The binder, a nanobody, covers a mostly helical face of the bacterial toxin Doc (death on curing protein), where aliphatic and aromatic side chains lie among charged and polar ones.

Target sequence: MIKIIWTEPAISDLEKIRSYIAQDSEVYAAALILELFQSVDQLEHFPQSGRIVPELNQEDTREVIVGNYRVIYDFIDLKIRILGILHGAQNFQISRLR

Starting nanobody: EVQLVESGGGLVQPGGSLRLSCAASDYIFSTNIMGWYRQAPGKGREFVAAITSDGGTAYADSVKGRFTISRDNSKNTVYLQMNSLRAEDTAVYYCAAVDISKGPKMYWGQGTQVTVSS

Predicted structure:
């Protein structure tokens, strides 16, 4: 069974995004959070459905797009680690993996 | 353990109405985001509506004006009133909930079938 693990940086990103959007609309923040979690849950069934992160070009590190956000994950040893959630214009940095 | 139990699905004619219910078993209702998704045969699961703990609502464009999400905190229950139903609304409807603090987990119900057919 594929296990989904939220890393601390990803949890921090999630809270920052929720807080930022909620300043303008609590309901849009709620809808986005639902979509983020739904997209992550789908990875349990389709772990390679994300595209390879263009900045890294590493087969195991992938992303799915939710609204204007990139959900960065890897899939190694039947585990999915959610590594971070970035706005679409942001570059992913490998240092966040540690 | 958190359980979500949907009810209210069935067969209805085009233009008809159904009301779906989702009962939550625990404290999930007080601090969490709840909503409805649906999945038609051969398609992915799609967002339908969301409601916040303070009653704010959001809808997919395809259902706005026809569907209404609501909640009854005394019964730990979320409702989806579906009016002016169309054939394209035919799907399995799922209740969903998310804890956004330190619970990176989404909870799903088992689903309830809605069929809109002559």

All structures and effects on binding described here are computed, not measured. Numbering runs sequentially along each chain and follows no antibody scheme. Substitutions are always in the binder, and each mutant is compared with the parent, the best design up to that point.

The first mutant changes isoleucine 33 to methionine in CDR1 and isoleucine 100 to tryptophan in CDR3. Binder Ile33 rests on target Ala30, Ile33 and Leu34, and Ile100 also meets the target's Ile33. The pair is predicted to impair binding severely. No reliable pose emerges, so crowding by the larger side chains is only a guess.

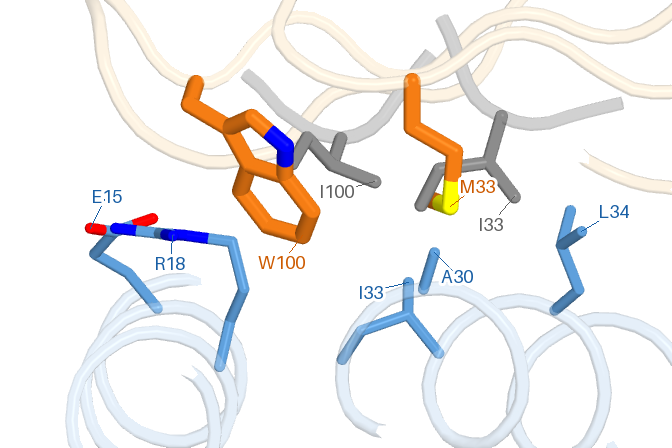
Isoleucine 33 to methionine and isoleucine 100 to tryptophan, with old side chains gray, new ones orange, and target residues, including Ala30, Ile33 and Leu34, blue. These views use one predicted model apiece and draw its polar contacts as dashes; the description keeps to bonds found in a majority of the models.

Isoleucine 33 to valine shortens the same CDR1 side chain, while proline 104 to aspartate replaces a CDR3 residue lying against target Trp6 and Phe37. This mutant is predicted to be damaging. Its placement is uncertain, but a carboxylate would plausibly suit that aromatic patch poorly.

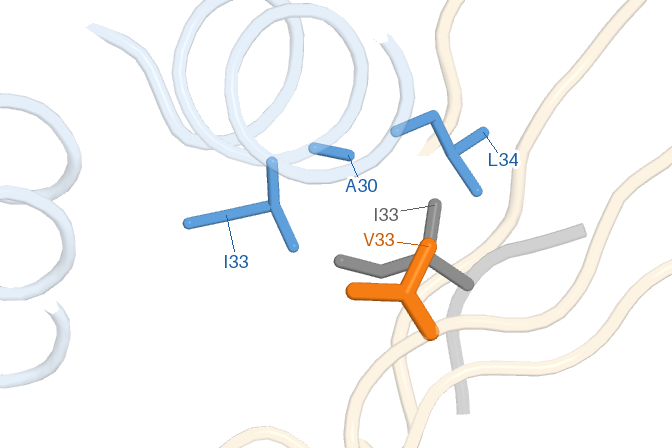
Isoleucine 33 to valine, with target Ala30, Ile33 and Leu34.

At the same two nonpolar contacts, isoleucine 33 to lysine is paired with proline 104 to serine. Binding is predicted to be greatly impaired. There is no dependable structure, and although burying a lysine could be costly, either substitution may be responsible.

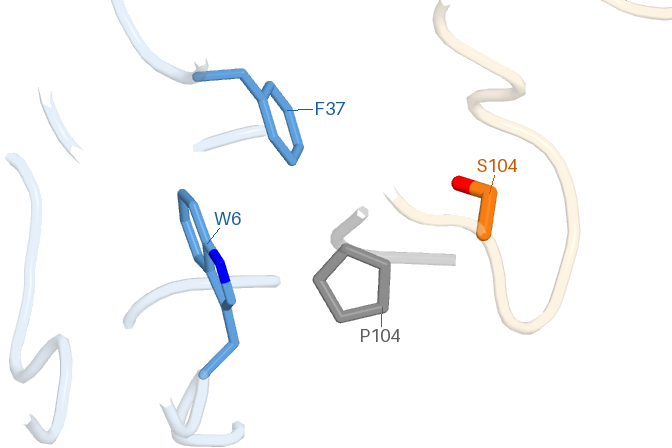
Proline 104 to serine, laid onto the parent's pose beside target Trp6 and Phe37.

Isoleucine 33 to phenylalanine and isoleucine 100 to glutamate replace the two side chains that meet the target's Ile33. Together they are predicted to impair binding. The complex cannot be modelled with confidence, leaving added bulk and added charge as possible causes.

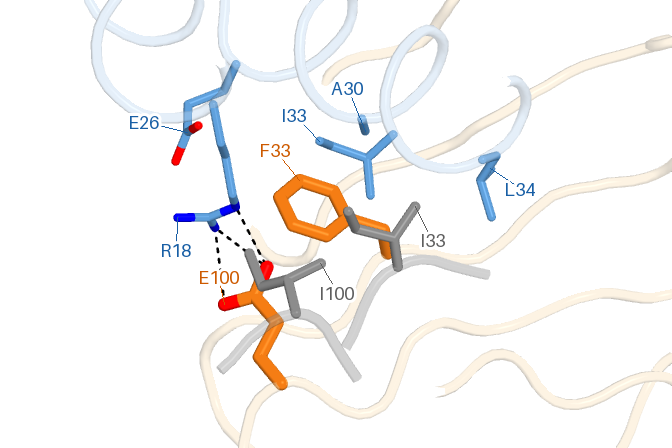
Isoleucine 33 to phenylalanine and isoleucine 100 to glutamate, with target Arg18, Ala30, Ile33 and Leu34.

Valine 98 to leucine lengthens a CDR3 side chain seated on target Leu34 and Phe37. It is predicted to be highly damaging. No trustworthy pose results, but so large an effect from one added carbon suggests a tight space or a need for valine's branching close to the backbone.

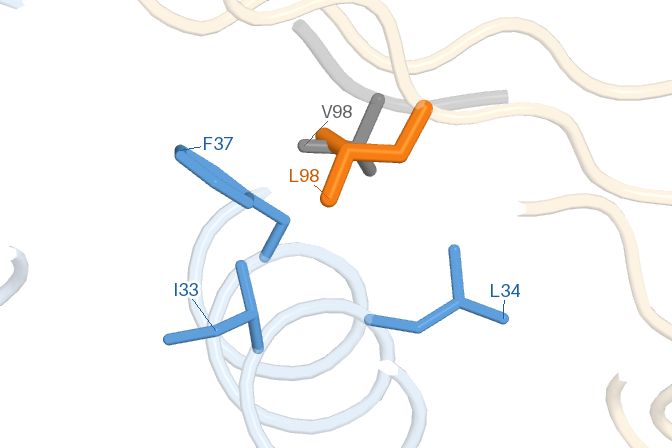
Valine 98 to leucine, with target Ile33, Leu34 and Phe37.

Further along CDR3, proline 104 to leucine comes with methionine 106 to arginine. The proline contacts target Trp6 and Phe37, and the methionine Phe37 and Gln38. The pair is predicted to be tolerated, and the parent stays. In a shifted pose, Leu104 meets target Leu14 and Glu15, while Arg106 lies on Phe37 and forms a salt bridge with Asp41. Binder Ile33 loses its hold on target Ile33 and Leu34, so gains and losses may cancel.

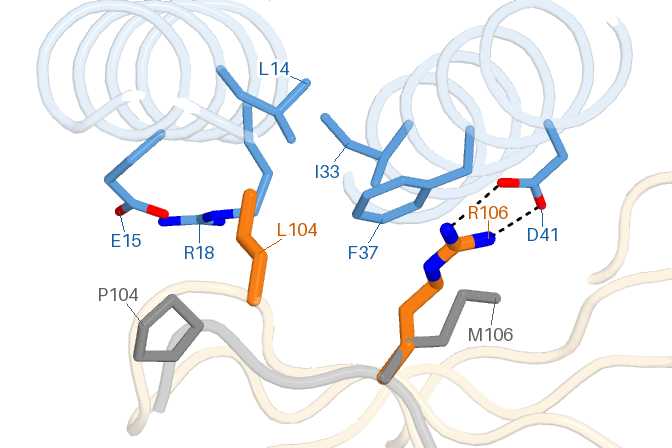
Proline 104 to leucine and methionine 106 to arginine, with the parent laid onto the new pose near target Leu14, Glu15, Phe37 and Asp41.

Glycine 56 to valine in CDR2 and lysine 105 to tyrosine in CDR3 alter residues that only graze target Val27 and Phe37, respectively. The prediction is severely impaired binding, with no reliable pose. Such faint original contacts do not explain the loss, which may involve loop shape.

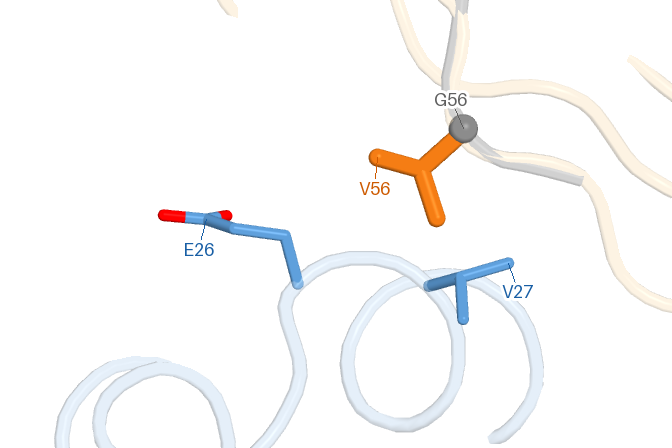
Glycine 56 to valine, laid onto the parent's pose near target Glu26 and Val27.

Asparagine 32 to tyrosine changes a CDR1 residue that has no consistent contact with Doc. It is predicted to leave binding about the same and is not kept. The tyrosine finds no stable partner either, which probably accounts for the result, although binder Met106 gains a contact with target Leu34.

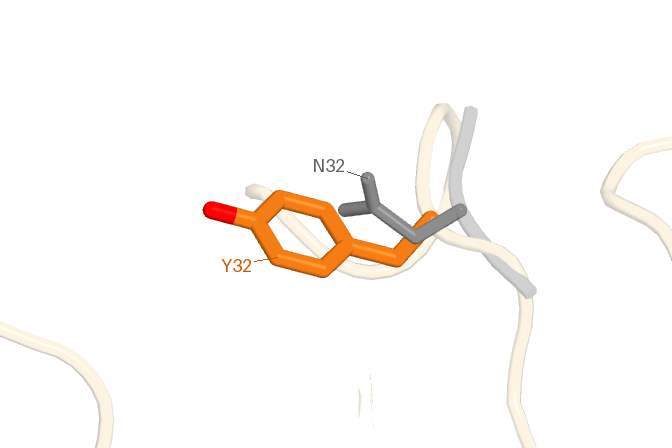
Asparagine 32 to tyrosine, with no target residue near enough to draw.

Alanine 58 to leucine in CDR2 is combined with lysine 105 to glycine. The alanine brushes target Val27 and Ala31, as the lysine does Phe37. This mutant is predicted to improve binding and becomes the parent. Leu58 settles onto target Val27, Ala30 and Ala31, while Gly105 remains marginal. Binder Ile100 gains target Phe37, and framework Tyr37 gives up contacts with target Leu34 and the Glu35 backbone. Leucine plausibly covers a nonpolar patch that alanine hardly reaches, but the glycine may share the credit.

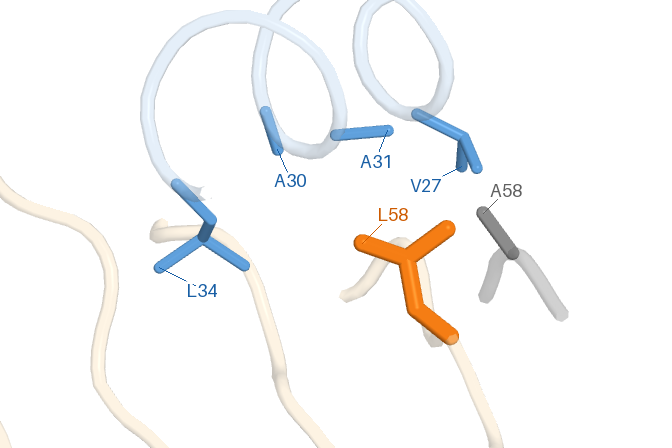
Alanine 58 to leucine, with target Val27, Ala30, Ala31 and Leu34.

Methionine 106 to glutamine replaces a side chain that rests on target Phe37 in this parent. The substitution is predicted to be damaging. Glutamine only skims target Leu34, Phe37, Gln38 and Asp41, suggesting that its polar amide cannot match methionine's packing against the ring.

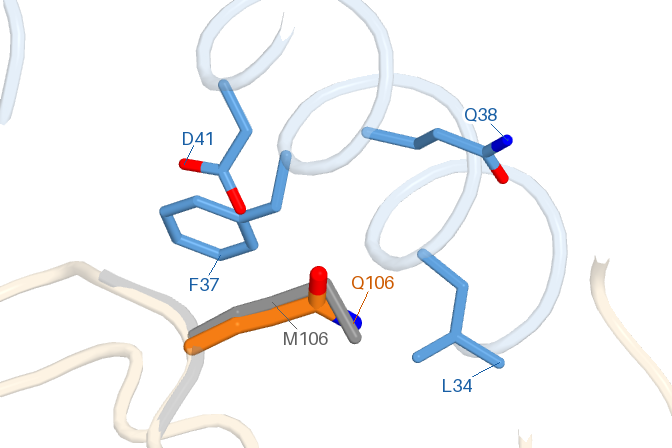
Methionine 106 to glutamine, with target Leu34, Phe37, Gln38 and Asp41.

Leucine 58 to glutamate alters the contact with target Val27, Ala30 and Ala31, and aspartate 99 to serine changes a CDR3 residue at the fringe of target Phe37. The combination is predicted to impair binding. Glu58 keeps only Val27, Ser99 stays peripheral, and binder Ile100 and Pro104 lose target Arg18 and Phe37, respectively. A charge on the nonpolar patch is the likelier cause, though it is not tested alone.

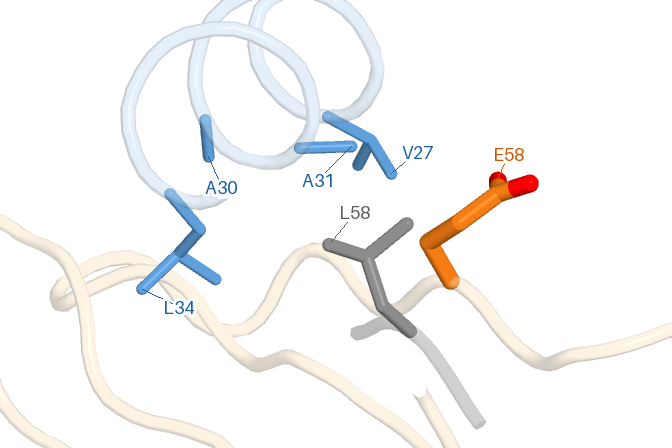
Leucine 58 to glutamate, with target Val27, Ala30, Ala31 and Leu34.

Asparagine 32 to tyrosine now enters the parent carrying Leu58 and Gly105, where the asparagine still lacks a steady partner. Here it is predicted to be advantageous, and it is carried forward. The ring lies against target Arg18, Ala30 and Ile33. Elsewhere, binder Phe47 gains target Leu34, Met106 gains Gln38, and Trp108 forms a hydrogen bond to Asp41. Since the same substitution was neutral before, the intervening changes probably position the binder so that tyrosine can reach the target.

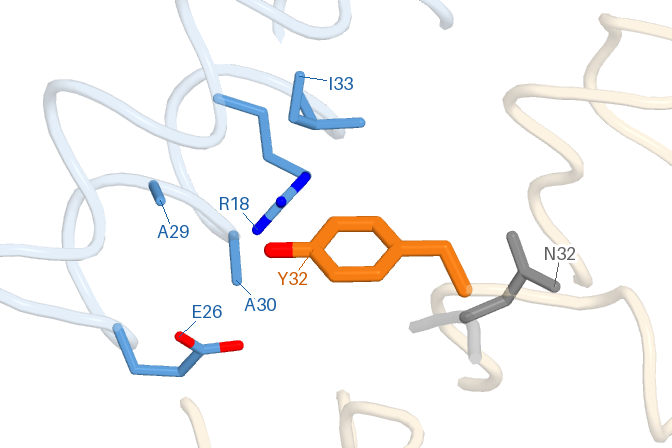
Asparagine 32 to tyrosine, with target Arg18, Glu26, Ala29, Ala30 and Ile33.

Tyrosine 32 to proline and isoleucine 33 to valine change neighbours that share target Ala30 and Ile33, with the tyrosine also on Arg18 and the isoleucine on Leu34. Predicted binding is essentially unchanged, so the parent stands. Pro32 retains Arg18, and Val33 retains Ala30 and Leu34. Binder Asp54 gains packing with target Glu26, but the contacts do not fully explain why the losses cost so little.

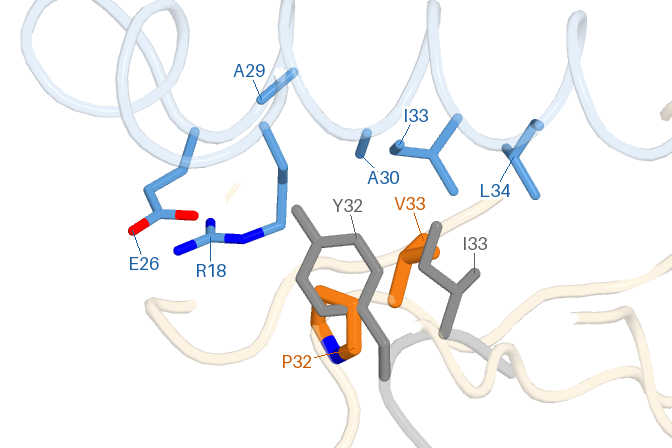
Tyrosine 32 to proline and isoleucine 33 to valine, with target Arg18, Ala30, Ile33 and Leu34.

Aspartate 54 to glutamate in CDR2 accompanies proline 104 to valine. The aspartate sits near the similarly charged target Glu26, and the proline touches target Trp6, Ile11 and Phe37. Binding is predicted to improve, and both substitutions join the parent. Val104 has the same partners and Glu54 remains near Glu26, so the contacts offer no clear explanation. Valine may fit the hydrophobic patch more closely, but neither change is isolated.

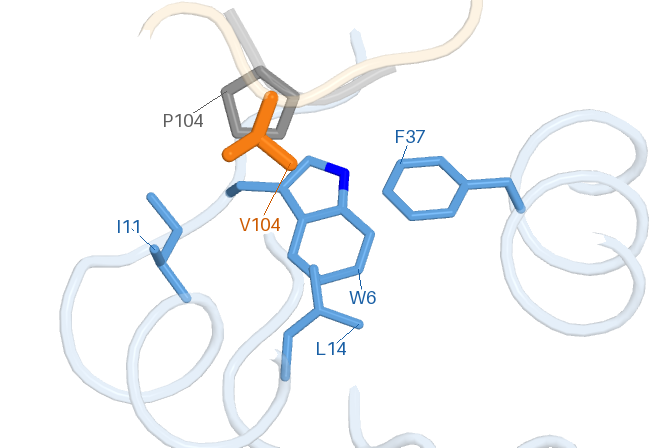
Proline 104 to valine, with target Trp6, Ile11, Leu14 and Phe37.

Glycine 105 to tyrosine adds a ring where the binder scarcely reaches target Phe37. It is predicted to be severely damaging. Tyrosine makes no more contact than glycine does. Binder Ile100 trades target Phe37 for Glu15, Thr52 picks up target Glu26, and framework Tyr37 loses its packing and hydrogen bond with target Gln38. The ring may therefore act indirectly, by disturbing how CDR3 and the framework sit.

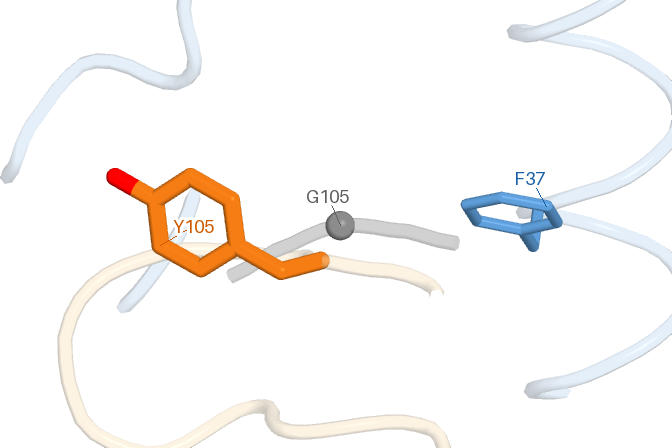
Glycine 105 to tyrosine, with target Phe37.

Aspartate 99 to alanine and serine 101 to leucine change two CDR3 residues, one just reaching target Phe37 and the other without a lasting contact. They are predicted to be tolerated and are not adopted. Ala99 remains marginal and Leu101 only grazes target Ile11 and Glu15, probably too lightly to matter.

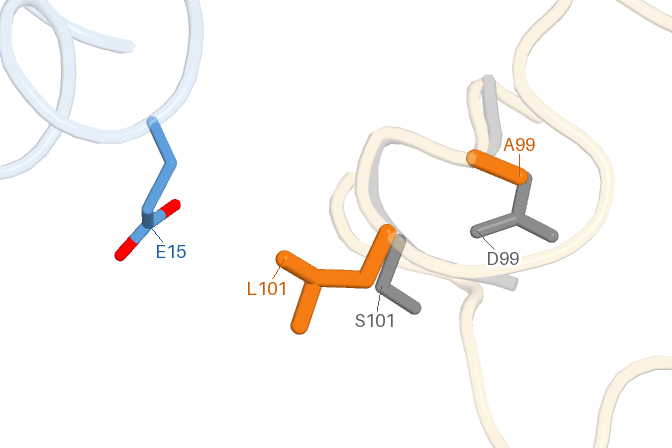
Aspartate 99 to alanine and serine 101 to leucine, with target Glu15.

Tyrosine 32 to lysine is paired with glutamate 54 to arginine. The tyrosine covers target Arg18, Ala30 and Ile33 and hydrogen-bonds to the Ala30 backbone, while the glutamate lies near target Glu26. This mutant is predicted to impair binding greatly. Arg54 packs against Glu26, but Lys32 holds no stable contact. Losing the ring and bringing a positive charge toward Arg18 may outweigh any benefit at 54, although the arginine could itself contribute to the loss.

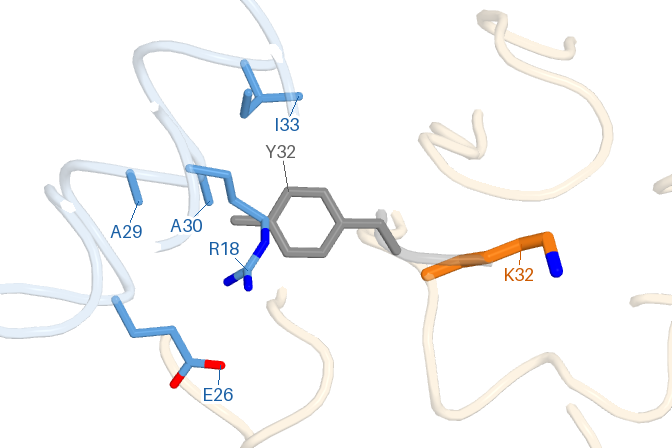
Tyrosine 32 to lysine, with target Arg18, Glu26, Ala29, Ala30 and Ile33.

Isoleucine 33 to valine trims the side chain on target Ala30, Ile33 and Leu34, and aspartate 99 to alanine removes the charge at the edge of Phe37. The pair is predicted to be neutral, leaving the parent in place. Val33 keeps only Leu34 and Ala99 stays peripheral, which suggests that a smaller branched residue suffices at 33 in this background.

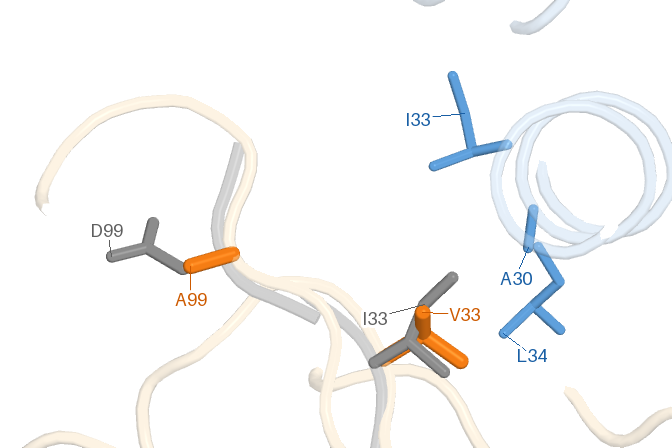
Isoleucine 33 to valine and aspartate 99 to alanine, with target Ala30, Ile33 and Leu34.

Aspartate 99 to alanine alone changes that same glancing contact with target Phe37. It is predicted to make little difference to binding and is not retained. Alanine touches the ring just as lightly, so the carboxylate appears dispensable.

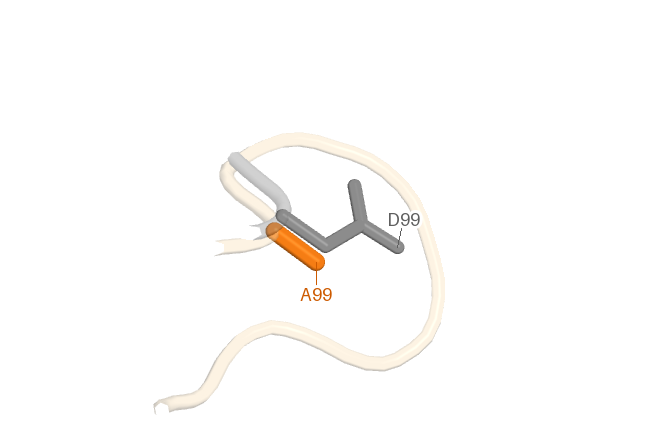
Aspartate 99 to alanine, with no target residue close enough to show.

The best design overall carries asparagine 32 to tyrosine, aspartate 54 to glutamate, alanine 58 to leucine, proline 104 to valine and lysine 105 to glycine. It is predicted to bind far better than the starting nanobody, and its interface is modelled with confidence.

Final sequence: EVQLVESGGGLVQPGGSLRLSCAASDYIFSTYIMGWYRQAPGKGREFVAAITSEGGTLYADSVKGRFTISRDNSKNTVYLQMNSLRAEDTAVYYCAAVDISKGVGMYWGQGTQVTVSS

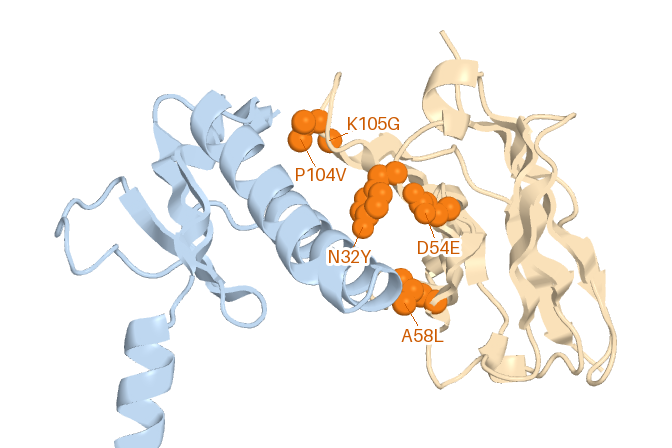
The whole final complex, with the target pale blue, the binder pale orange and side chains that differ from the start as orange spheres.

Against Doc, the predictions favor well-fitted nonpolar side chains on two adjoining patches. Around target Ala30, they favor leucine at binder position 58, a branched aliphatic residue at 33, and tyrosine at 32 once Leu58 and Gly105 are present. In the later parents, valine at 33 is tolerated, even with proline at 32. Around target Phe37, the interface rests on binder Val98, Ile100, Val104 and Met106, with Ile100 extending to target Leu14 and Arg18, and Val104 to Trp6 and Ile11. Framework Tyr37 and Phe47 add contacts with target Gln38 and Leu34, while binder positions 99 and 101 appear permissive.

The clearest things to avoid, each predicted to be damaging on its own, are leucine at 98, tyrosine in place of glycine at 105, and glutamine at 106. On the weaker evidence of paired substitutions, the predictions also disfavor lysine at 32 or 33, acidic residues at 58, 100 or 104, and larger side chains at 33 and 100.